Researcher: A tryptophan on a hydrophobic loop stands out at this site on peptide-methionine (R)-S-oxide reductase, and the binder facing it is a nanobody.

The target sequence is: MTEREYNVIWEEGTERPGSSPLNEEKRKGKYVTKVCGLEVFSSDTKYESGTGWPSFYEANKENIVLKEDYSWLGIKRIEVESTCGEHLGHLFEDGPEPTGLRYCMNGAALLFVPEE

The starting nanobody is: EVQLVESGGRLVRTGGSLRLSCAASGRTFGIQMVGWFRQAPGKEREVVAAIYLRNGKAWHADFVKGRFTISRDNAKNTVYLQMNSLKPEDTAVYYCAAMVLDESGRLEDYWGQGTQVTVSS

Backbone model:
Amino acid sequence: MTEREYNVIWEEGTERPGSSPLNEEKRKGKYVTKVCGLEVFSSDTKYESGTGWPSFYEANKENIVLKEDYSWLGIKRIEVESTCGEHLGHLFEDGPEPTGLRYCMNGAALLFVPEE
Amino acid sequence: EVQLVESGGRLVRTGGSLRLSCAASGRTFGIQMVGWFRQAPGKEREVVAAIYLRNGKAWHADFVKGRFTISRDNAKNTVYLQMNSLKPEDTAVYYCAAMVLDESGRLEDYWGQGTQVTVSS
């Protein structure tokens, strides 16, 4: 198998959207934004959504901004940014109890800070 | 990228029924929602129904309440619109669209080519 063939195989195997190491992060701690260091999620609200993106059912609302988009003509689309303007991901309403919400985050925009 | 192909549109009589299909292909694992839209000649495009693929939670516009039902078959990467009690005002081109997350977590919209539904008196 050539190096080119090996790279193609690996690239296809890793081309799944949201293949972030944070998907597998299970330790207790907090998630901060990568640029400004704002705490936006607790590990307590993280859950496995089956989507391949880091998912949380609740956020630290003081450090995020929700931007609504109605380009689907009456169906609300919600972008999640940090208060510093960092694009973090999107908010969907197909999440679990207690909130029914799914904060679907770009793992590249977050850093995990483990609890001591 | 995602490709969407609608099918099932045809001529039906008032009171009739029709099922539309929206088949998705390509990088379908990023699809979050699928919606059905319609546009009659000279009118603005309007949303008819939408469904979350992960859990099947659905929304239907008030003007189709009780008559149309959106559903999904994830094994076939296909979303349906069951249309009952059709009226002449349902005459339109019906489009499906997908709301897709890319690898950076940004939403992109993909649209099908449309399928014509005509409801005769």

How do they meet?

Modeller: That tryptophan is target W72, whose loop rests against the nanobody's framework and CDRs. CDR3 also reaches target W53, R77, H87 and H90, while CDR2 meets target F92, E93 and D94. All structures and binding effects here are computed, not measured. Numbering is sequential along each chain, with no antibody scheme. Each variant makes swaps in the parent, the best nanobody so far.

Researcher: What about M33V with D109Y? Both original residues touch target W72, and D109 also hydrogen-bonds to it and forms a salt bridge with target R77.

Modeller: Computed binding goes down. V33 touches target W72 and I75, and Y109 still lies against W72, but the hydrogen bond and salt bridge disappear. Their loss is a plausible cause, though the pair doesn't isolate it.

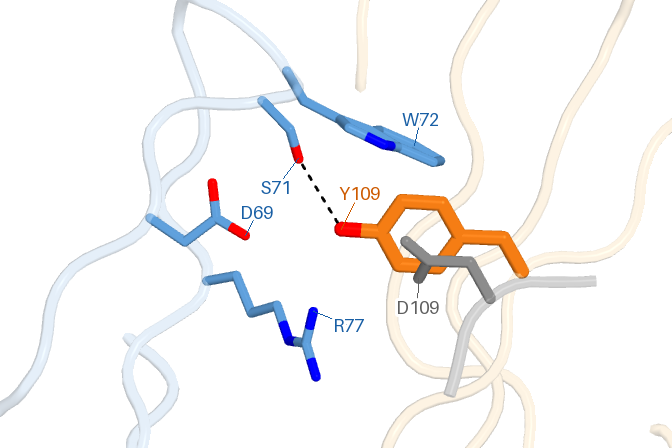
D109Y near target D69, S71, W72 and R77, with the old side chain gray, the new one orange and target residues blue. Throughout, dashed lines are the polar contacts of just the one model drawn; some don't hold up in repeat predictions, and the text doesn't count them.

Researcher: And M99F, where the CDR3 methionine lies against target W72 and R77?

Modeller: The calculation disfavors it. F99 keeps both neighbors, but binder K57 and G105 lose hydrogen bonds to target E93 and H87, respectively. The rigid ring may fit less well than a flexible methionine.

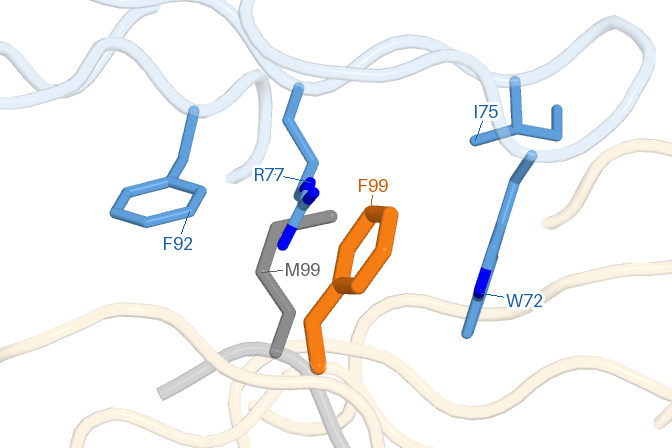
M99F with target W72, I75, R77 and F92.

Researcher: Take Q32G with S104N. In CDR1, Q32 touches target F92 and hydrogen-bonds to target R102; in CDR3, the S104 backbone bonds to target N106.

Modeller: This variant is expected to be a much weaker binder. It has no reliable pose, so its contacts can't be read. Removing the glutamine's interactions could be costly, but either swap may contribute.

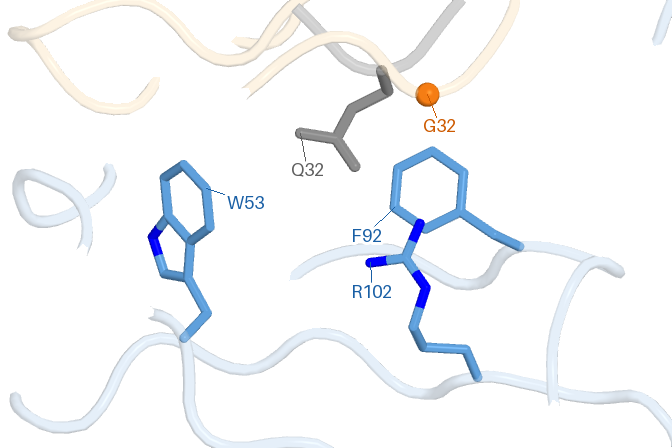
Q32G with target W53, F92 and R102.

Researcher: How do S104R and R106S fare together? S104 has that backbone bond, and R106 rests on target H87.

Modeller: They are predicted to be tolerated, with no gain, so the parent stays. Both new residues only graze the target around T14. Binder L107 gains a backbone bond to target R77 while binder G105 loses one to target H87, so the changes may offset each other.

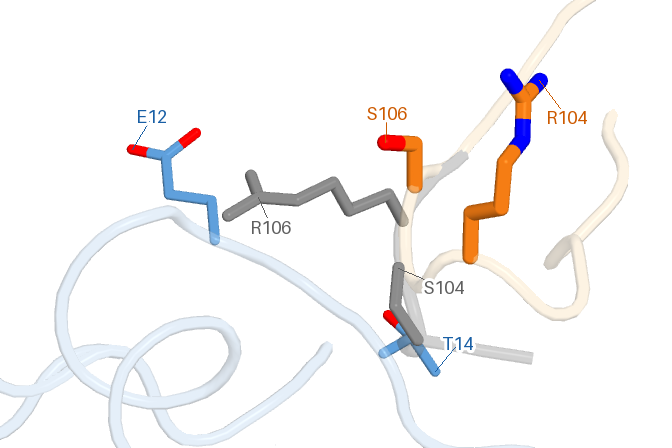
S104R and R106S near target E12 and T14, with the old binder overlaid on the new pose.

Researcher: What if D109K alone replaces the aspartate that bonds to target W72 and R77?

Modeller: That is predicted to destabilize the complex. K109 touches target W72 and bonds to the backbone of target S71, but the salt bridge is gone. Together with the tyrosine variant, this suggests that an acid suits the spot beside positively charged R77.

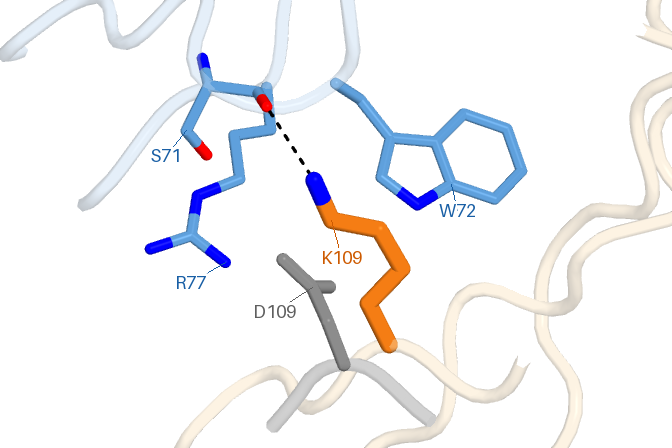
D109K with target S71, W72 and R77.

Researcher: Consider N55D with A98Y. N55 in CDR2 touches target D94 and bonds to its backbone, while A98 in CDR3 hardly reaches target W72.

Modeller: The pair is disfavored by the calculation. D55 loses the bond and most of the contact, and Y98 gains no hold on W72. Repulsion between the aspartates could explain it, as could bulk at position 98.

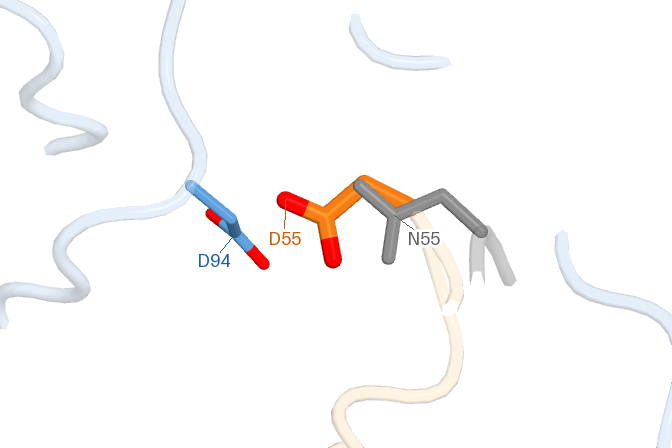
N55D beside target D94, with the old binder overlaid on the new pose.

Researcher: And Q32L with A50M? Q32 meets target F92 and R102, and A50 in CDR2 just brushes target I75.

Modeller: Computed binding drops sharply, and no dependable pose emerges. Leucine's side chain cannot make glutamine's hydrogen bond, and methionine may crowd its surroundings. Both variants lacking Q32 fare badly, but each carries another swap.

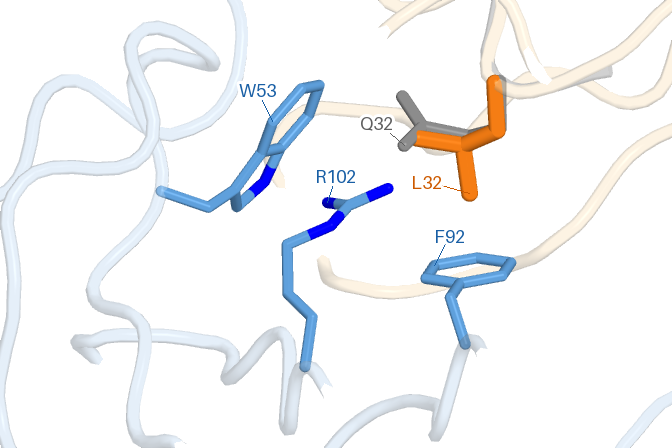
Q32L near target W53, F92 and R102, with the variant overlaid on the earlier design's pose.

Researcher: Y52F removes a hydroxyl in CDR2. The tyrosine lies along target F92, E93 and D94 and bonds to the E93 backbone. What happens?

Modeller: Predicted binding is about level, and the parent is kept. F52 loses its interactions with E93 but still meets F92 and D94, suggesting that the ring matters more than the hydroxyl.

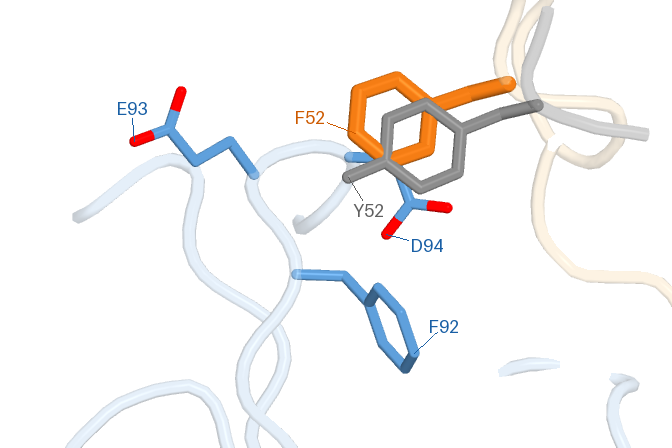
Y52F with target F92, E93 and D94.

Researcher: What about R27H with W59F? R27 in CDR1 has no lasting target contact, and W59 in CDR2 touches target I75.

Modeller: The calculation favors neither variant nor parent, so neither swap is adopted. H27 also makes no lasting contact, and F59 still reaches I75. A smaller aromatic ring seems sufficient there.

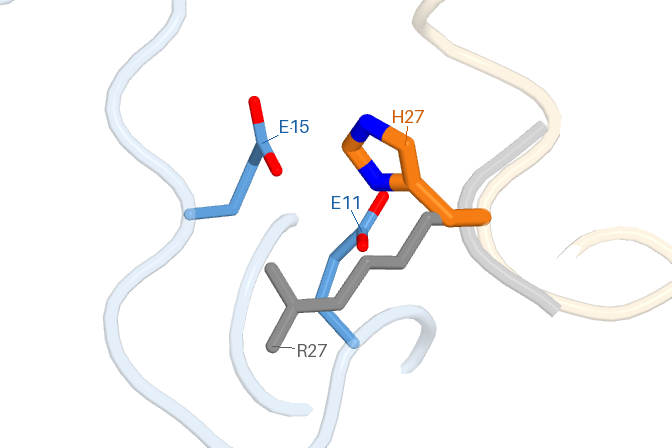
R27H with target E11 and E15.

Researcher: Take G105V with R106Y in CDR3. The glycine backbone bonds to target H87 and H90, and the arginine leans on H87.

Modeller: This is expected to be a stronger binder, and it becomes the parent. V105 keeps the H87 bond, loses the H90 bond and nestles against target W53, G89, C104 and N106. Y106 stays on H87, binder S104 switches its backbone bond from N106 to H87, and binder L107 reaches target F92. Valine probably fills space that glycine leaves empty, although the swaps aren't separated here.

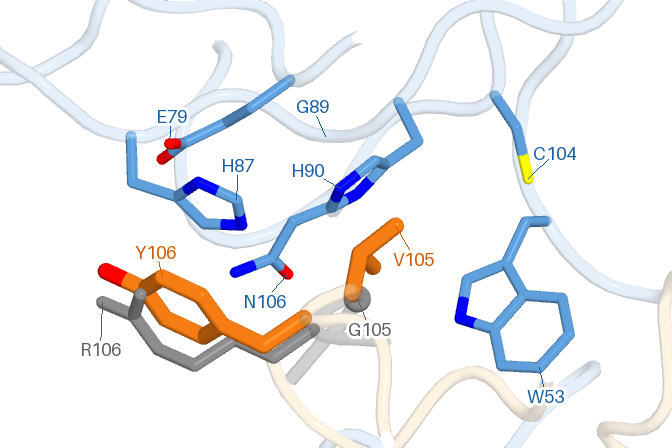
G105V and R106Y with target W53, E79, H87, G89, H90, C104 and N106.

Researcher: How about A97Y, where the alanine at the base of CDR3 touches target W72?

Modeller: It is predicted to be damaging. Y97 meets target I75 instead, binder M33 and F37 lose W72, and binder V47 loses target L73. The large ring seems to displace the tryptophan loop from its seat.

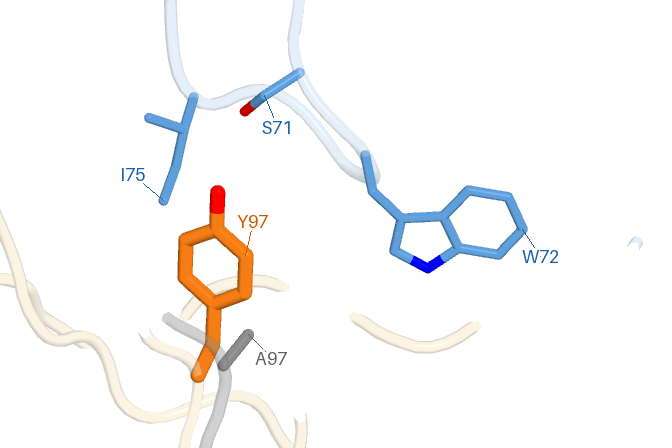
A97Y with target S71, W72 and I75.

Researcher: And Y106S, replacing the tyrosine that rests on target H87?

Modeller: Computed binding hardly moves, so Y106 stays. Serine hydrogen-bonds to H87, and binder V105 adds contact with target M105. The ring appears dispensable, which points toward valine as the source of the earlier gain.

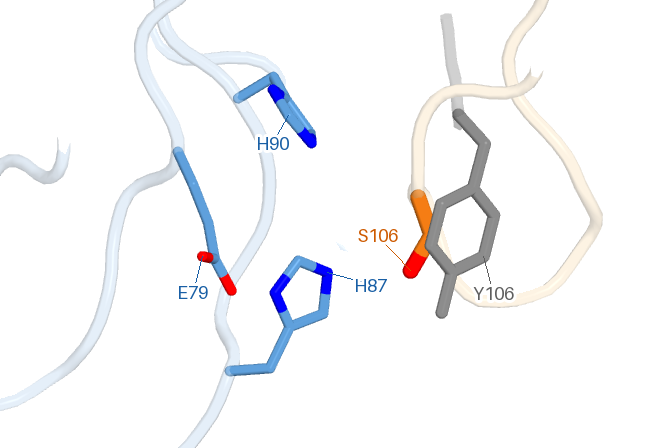
Y106S with target E79, H87 and H90.

Researcher: What of Y52R with Y106F? Y52 spans target F92 through D94, and Y106 meets target H87.

Modeller: The calculation strongly disfavors them. F106 keeps H87, but R52 retains only D94. The pose shifts, bringing the nanobody against target W10, and binder R54 and N55 lose their bonds to the D94 backbone. Since position 106 accepts quite different residues, losing the ring at 52 is the likelier cause.

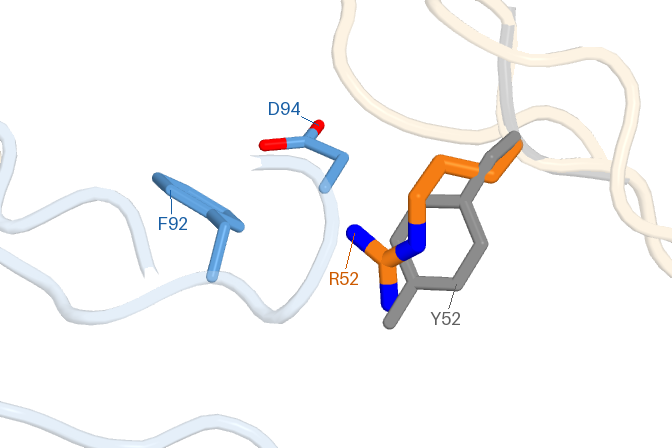
Y52R near target F92 and D94, with the old binder overlaid on the new pose.

Researcher: Consider F29E with A98M. F29 in CDR1 sits against target P17, and A98 only skims target W72.

Modeller: A weaker binder is expected. E29 scarcely reaches P17, and M98 remains at the margin of W72. Losing the nonpolar contact with proline may matter, and so may enlarging position 98.

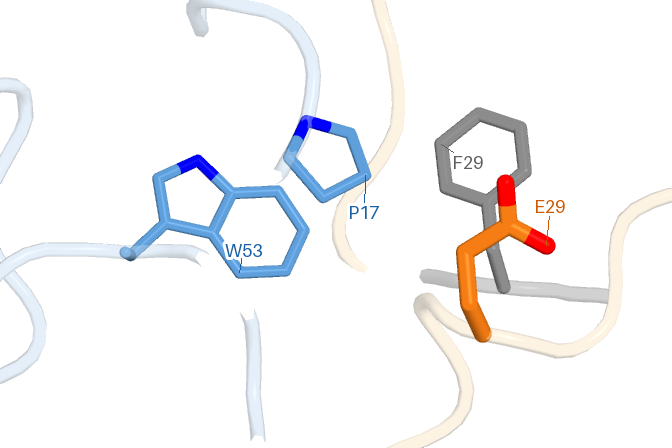
F29E with target P17 and W53.

Researcher: What does A98I do by itself, given that alanine's slight contact with target W72?

Modeller: It is predicted to destabilize the complex severely. There is no trustworthy pose, so contacts can't explain it. Every variant with a larger residue here fares worse, perhaps because the base of CDR3 needs a small side chain to hold its shape.

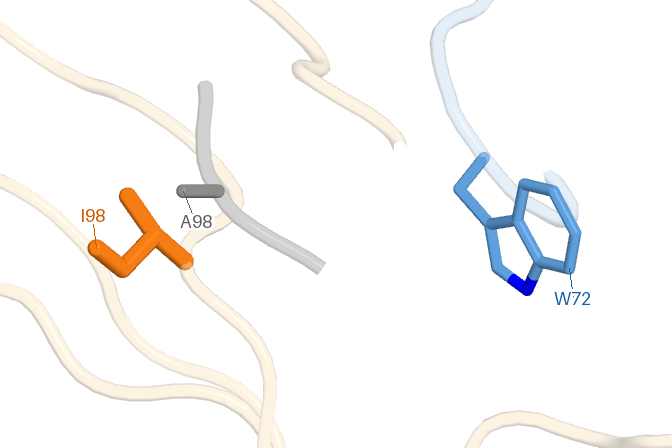
A98I beside target W72.

Researcher: And R54N in CDR2? The arginine touches target S49, makes a salt bridge and a backbone hydrogen bond with target D94, and lies near target R102.

Modeller: Computed binding goes up, and the swap is carried forward. N54 only grazes target S49, T51 and D94. Relieving repulsion from positively charged R102 may outweigh the loss of the salt bridge.

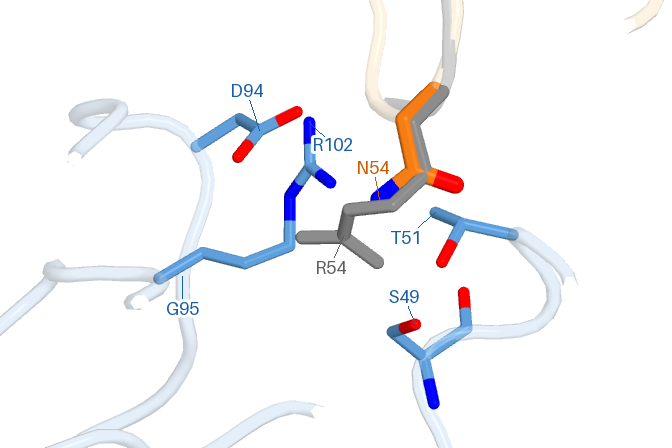
R54N with target S49, T51, D94, G95 and R102.

Researcher: What about M33R in CDR1? In this parent the methionine touches target W72 and I75.

Modeller: It is predicted to be advantageous and joins the parent. R33 makes only glancing contact with those residues, and binder V47 loses target L73. The contacts don't explain this gain.

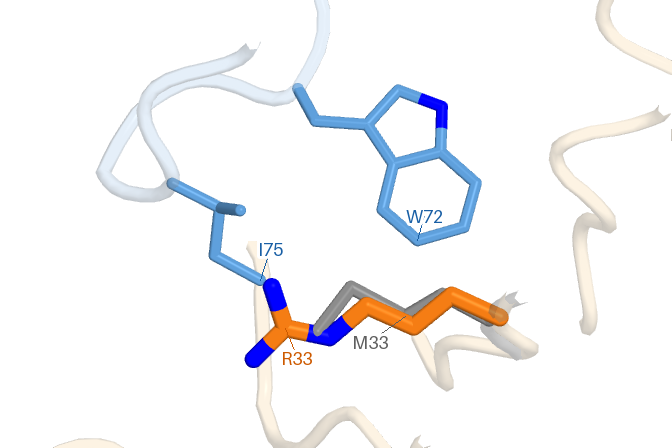
M33R with target W72 and I75.

Researcher: How does S104L fare, with the serine's backbone now bonded to target H87?

Modeller: The swap is predicted to be neutral and isn't kept. L104 makes the same bond, probably because a backbone interaction asks little of the side chain.

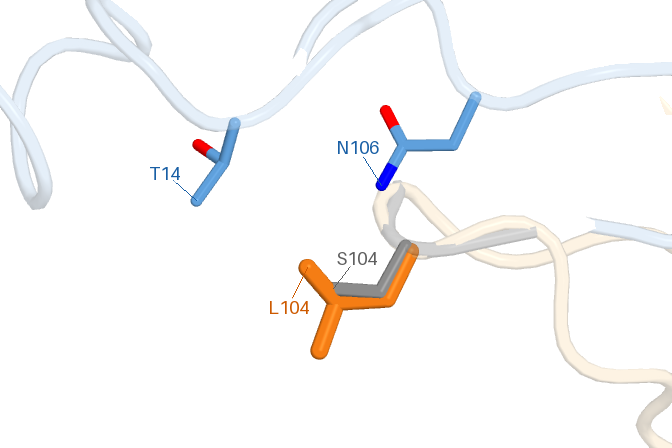
S104L with target T14 and N106.

Researcher: And M99I, at the methionine lying against target W72 and R77?

Modeller: Computed binding falls steeply. I99 still touches both, but binder D109 loses its hydrogen bond to W72, and binder V105 loses target M105. As with phenylalanine, being hydrophobic seems insufficient; methionine's unbranched shape may let its neighbors settle.

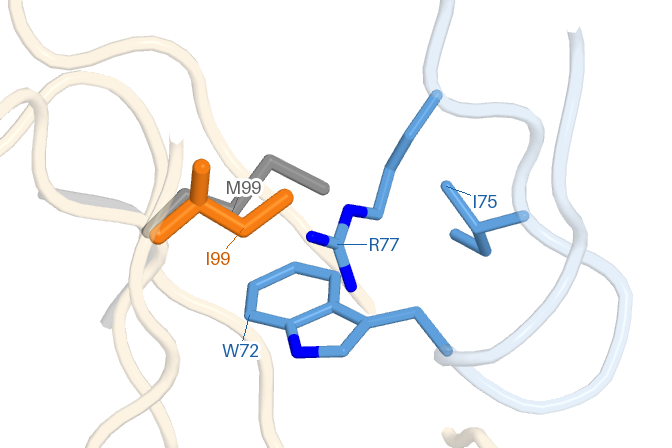
M99I with target W72, I75 and R77.

Researcher: Which design comes out best overall?

Modeller: The one carrying M33R, R54N, G105V and R106Y. It is expected to be a much stronger binder than the starting nanobody, and its interface is predicted with confidence.

Its sequence is: EVQLVESGGRLVRTGGSLRLSCAASGRTFGIQRVGWFRQAPGKEREVVAAIYLNNGKAWHADFVKGRFTISRDNAKNTVYLQMNSLKPEDTAVYYCAAMVLDESVYLEDYWGQGTQVTVSS

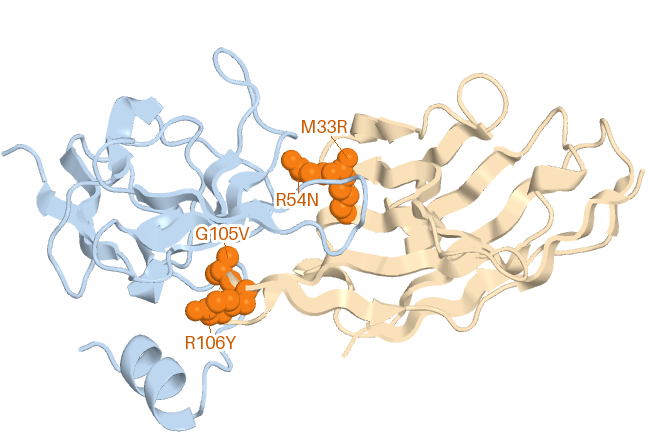
The whole final complex, with the target pale blue, the binder pale orange and side chains that differ from the start as orange spheres.

Researcher: So what does this target want from a binder?

Modeller: Around target W72 and R77, the predictions favor small binder residues at 97 and 98, a flexible methionine at 99 and an aspartate at 109. Binder F37, V47 and an aromatic at 59 cover the hydrophobic loop. Arginine is preferred to methionine at 33, for unclear reasons.

Near target G89 and C104, they favor a compact hydrophobic residue, valine, at binder position 105, while 104 and 106 are permissive. Target F92 is met by binder L101, L107, a ring at 52 and Q32, which also bonds to target R102. Neutral asparagine is preferred to arginine at 54. Keeping binder F29, Q32 and N55 looks prudent, though that evidence comes only from paired swaps.

The predictions argue against bulk at 97 or 98, a ring or branched side chain at 99, removing the acid at 109 and, probably, trading the ring at 52 for a charge.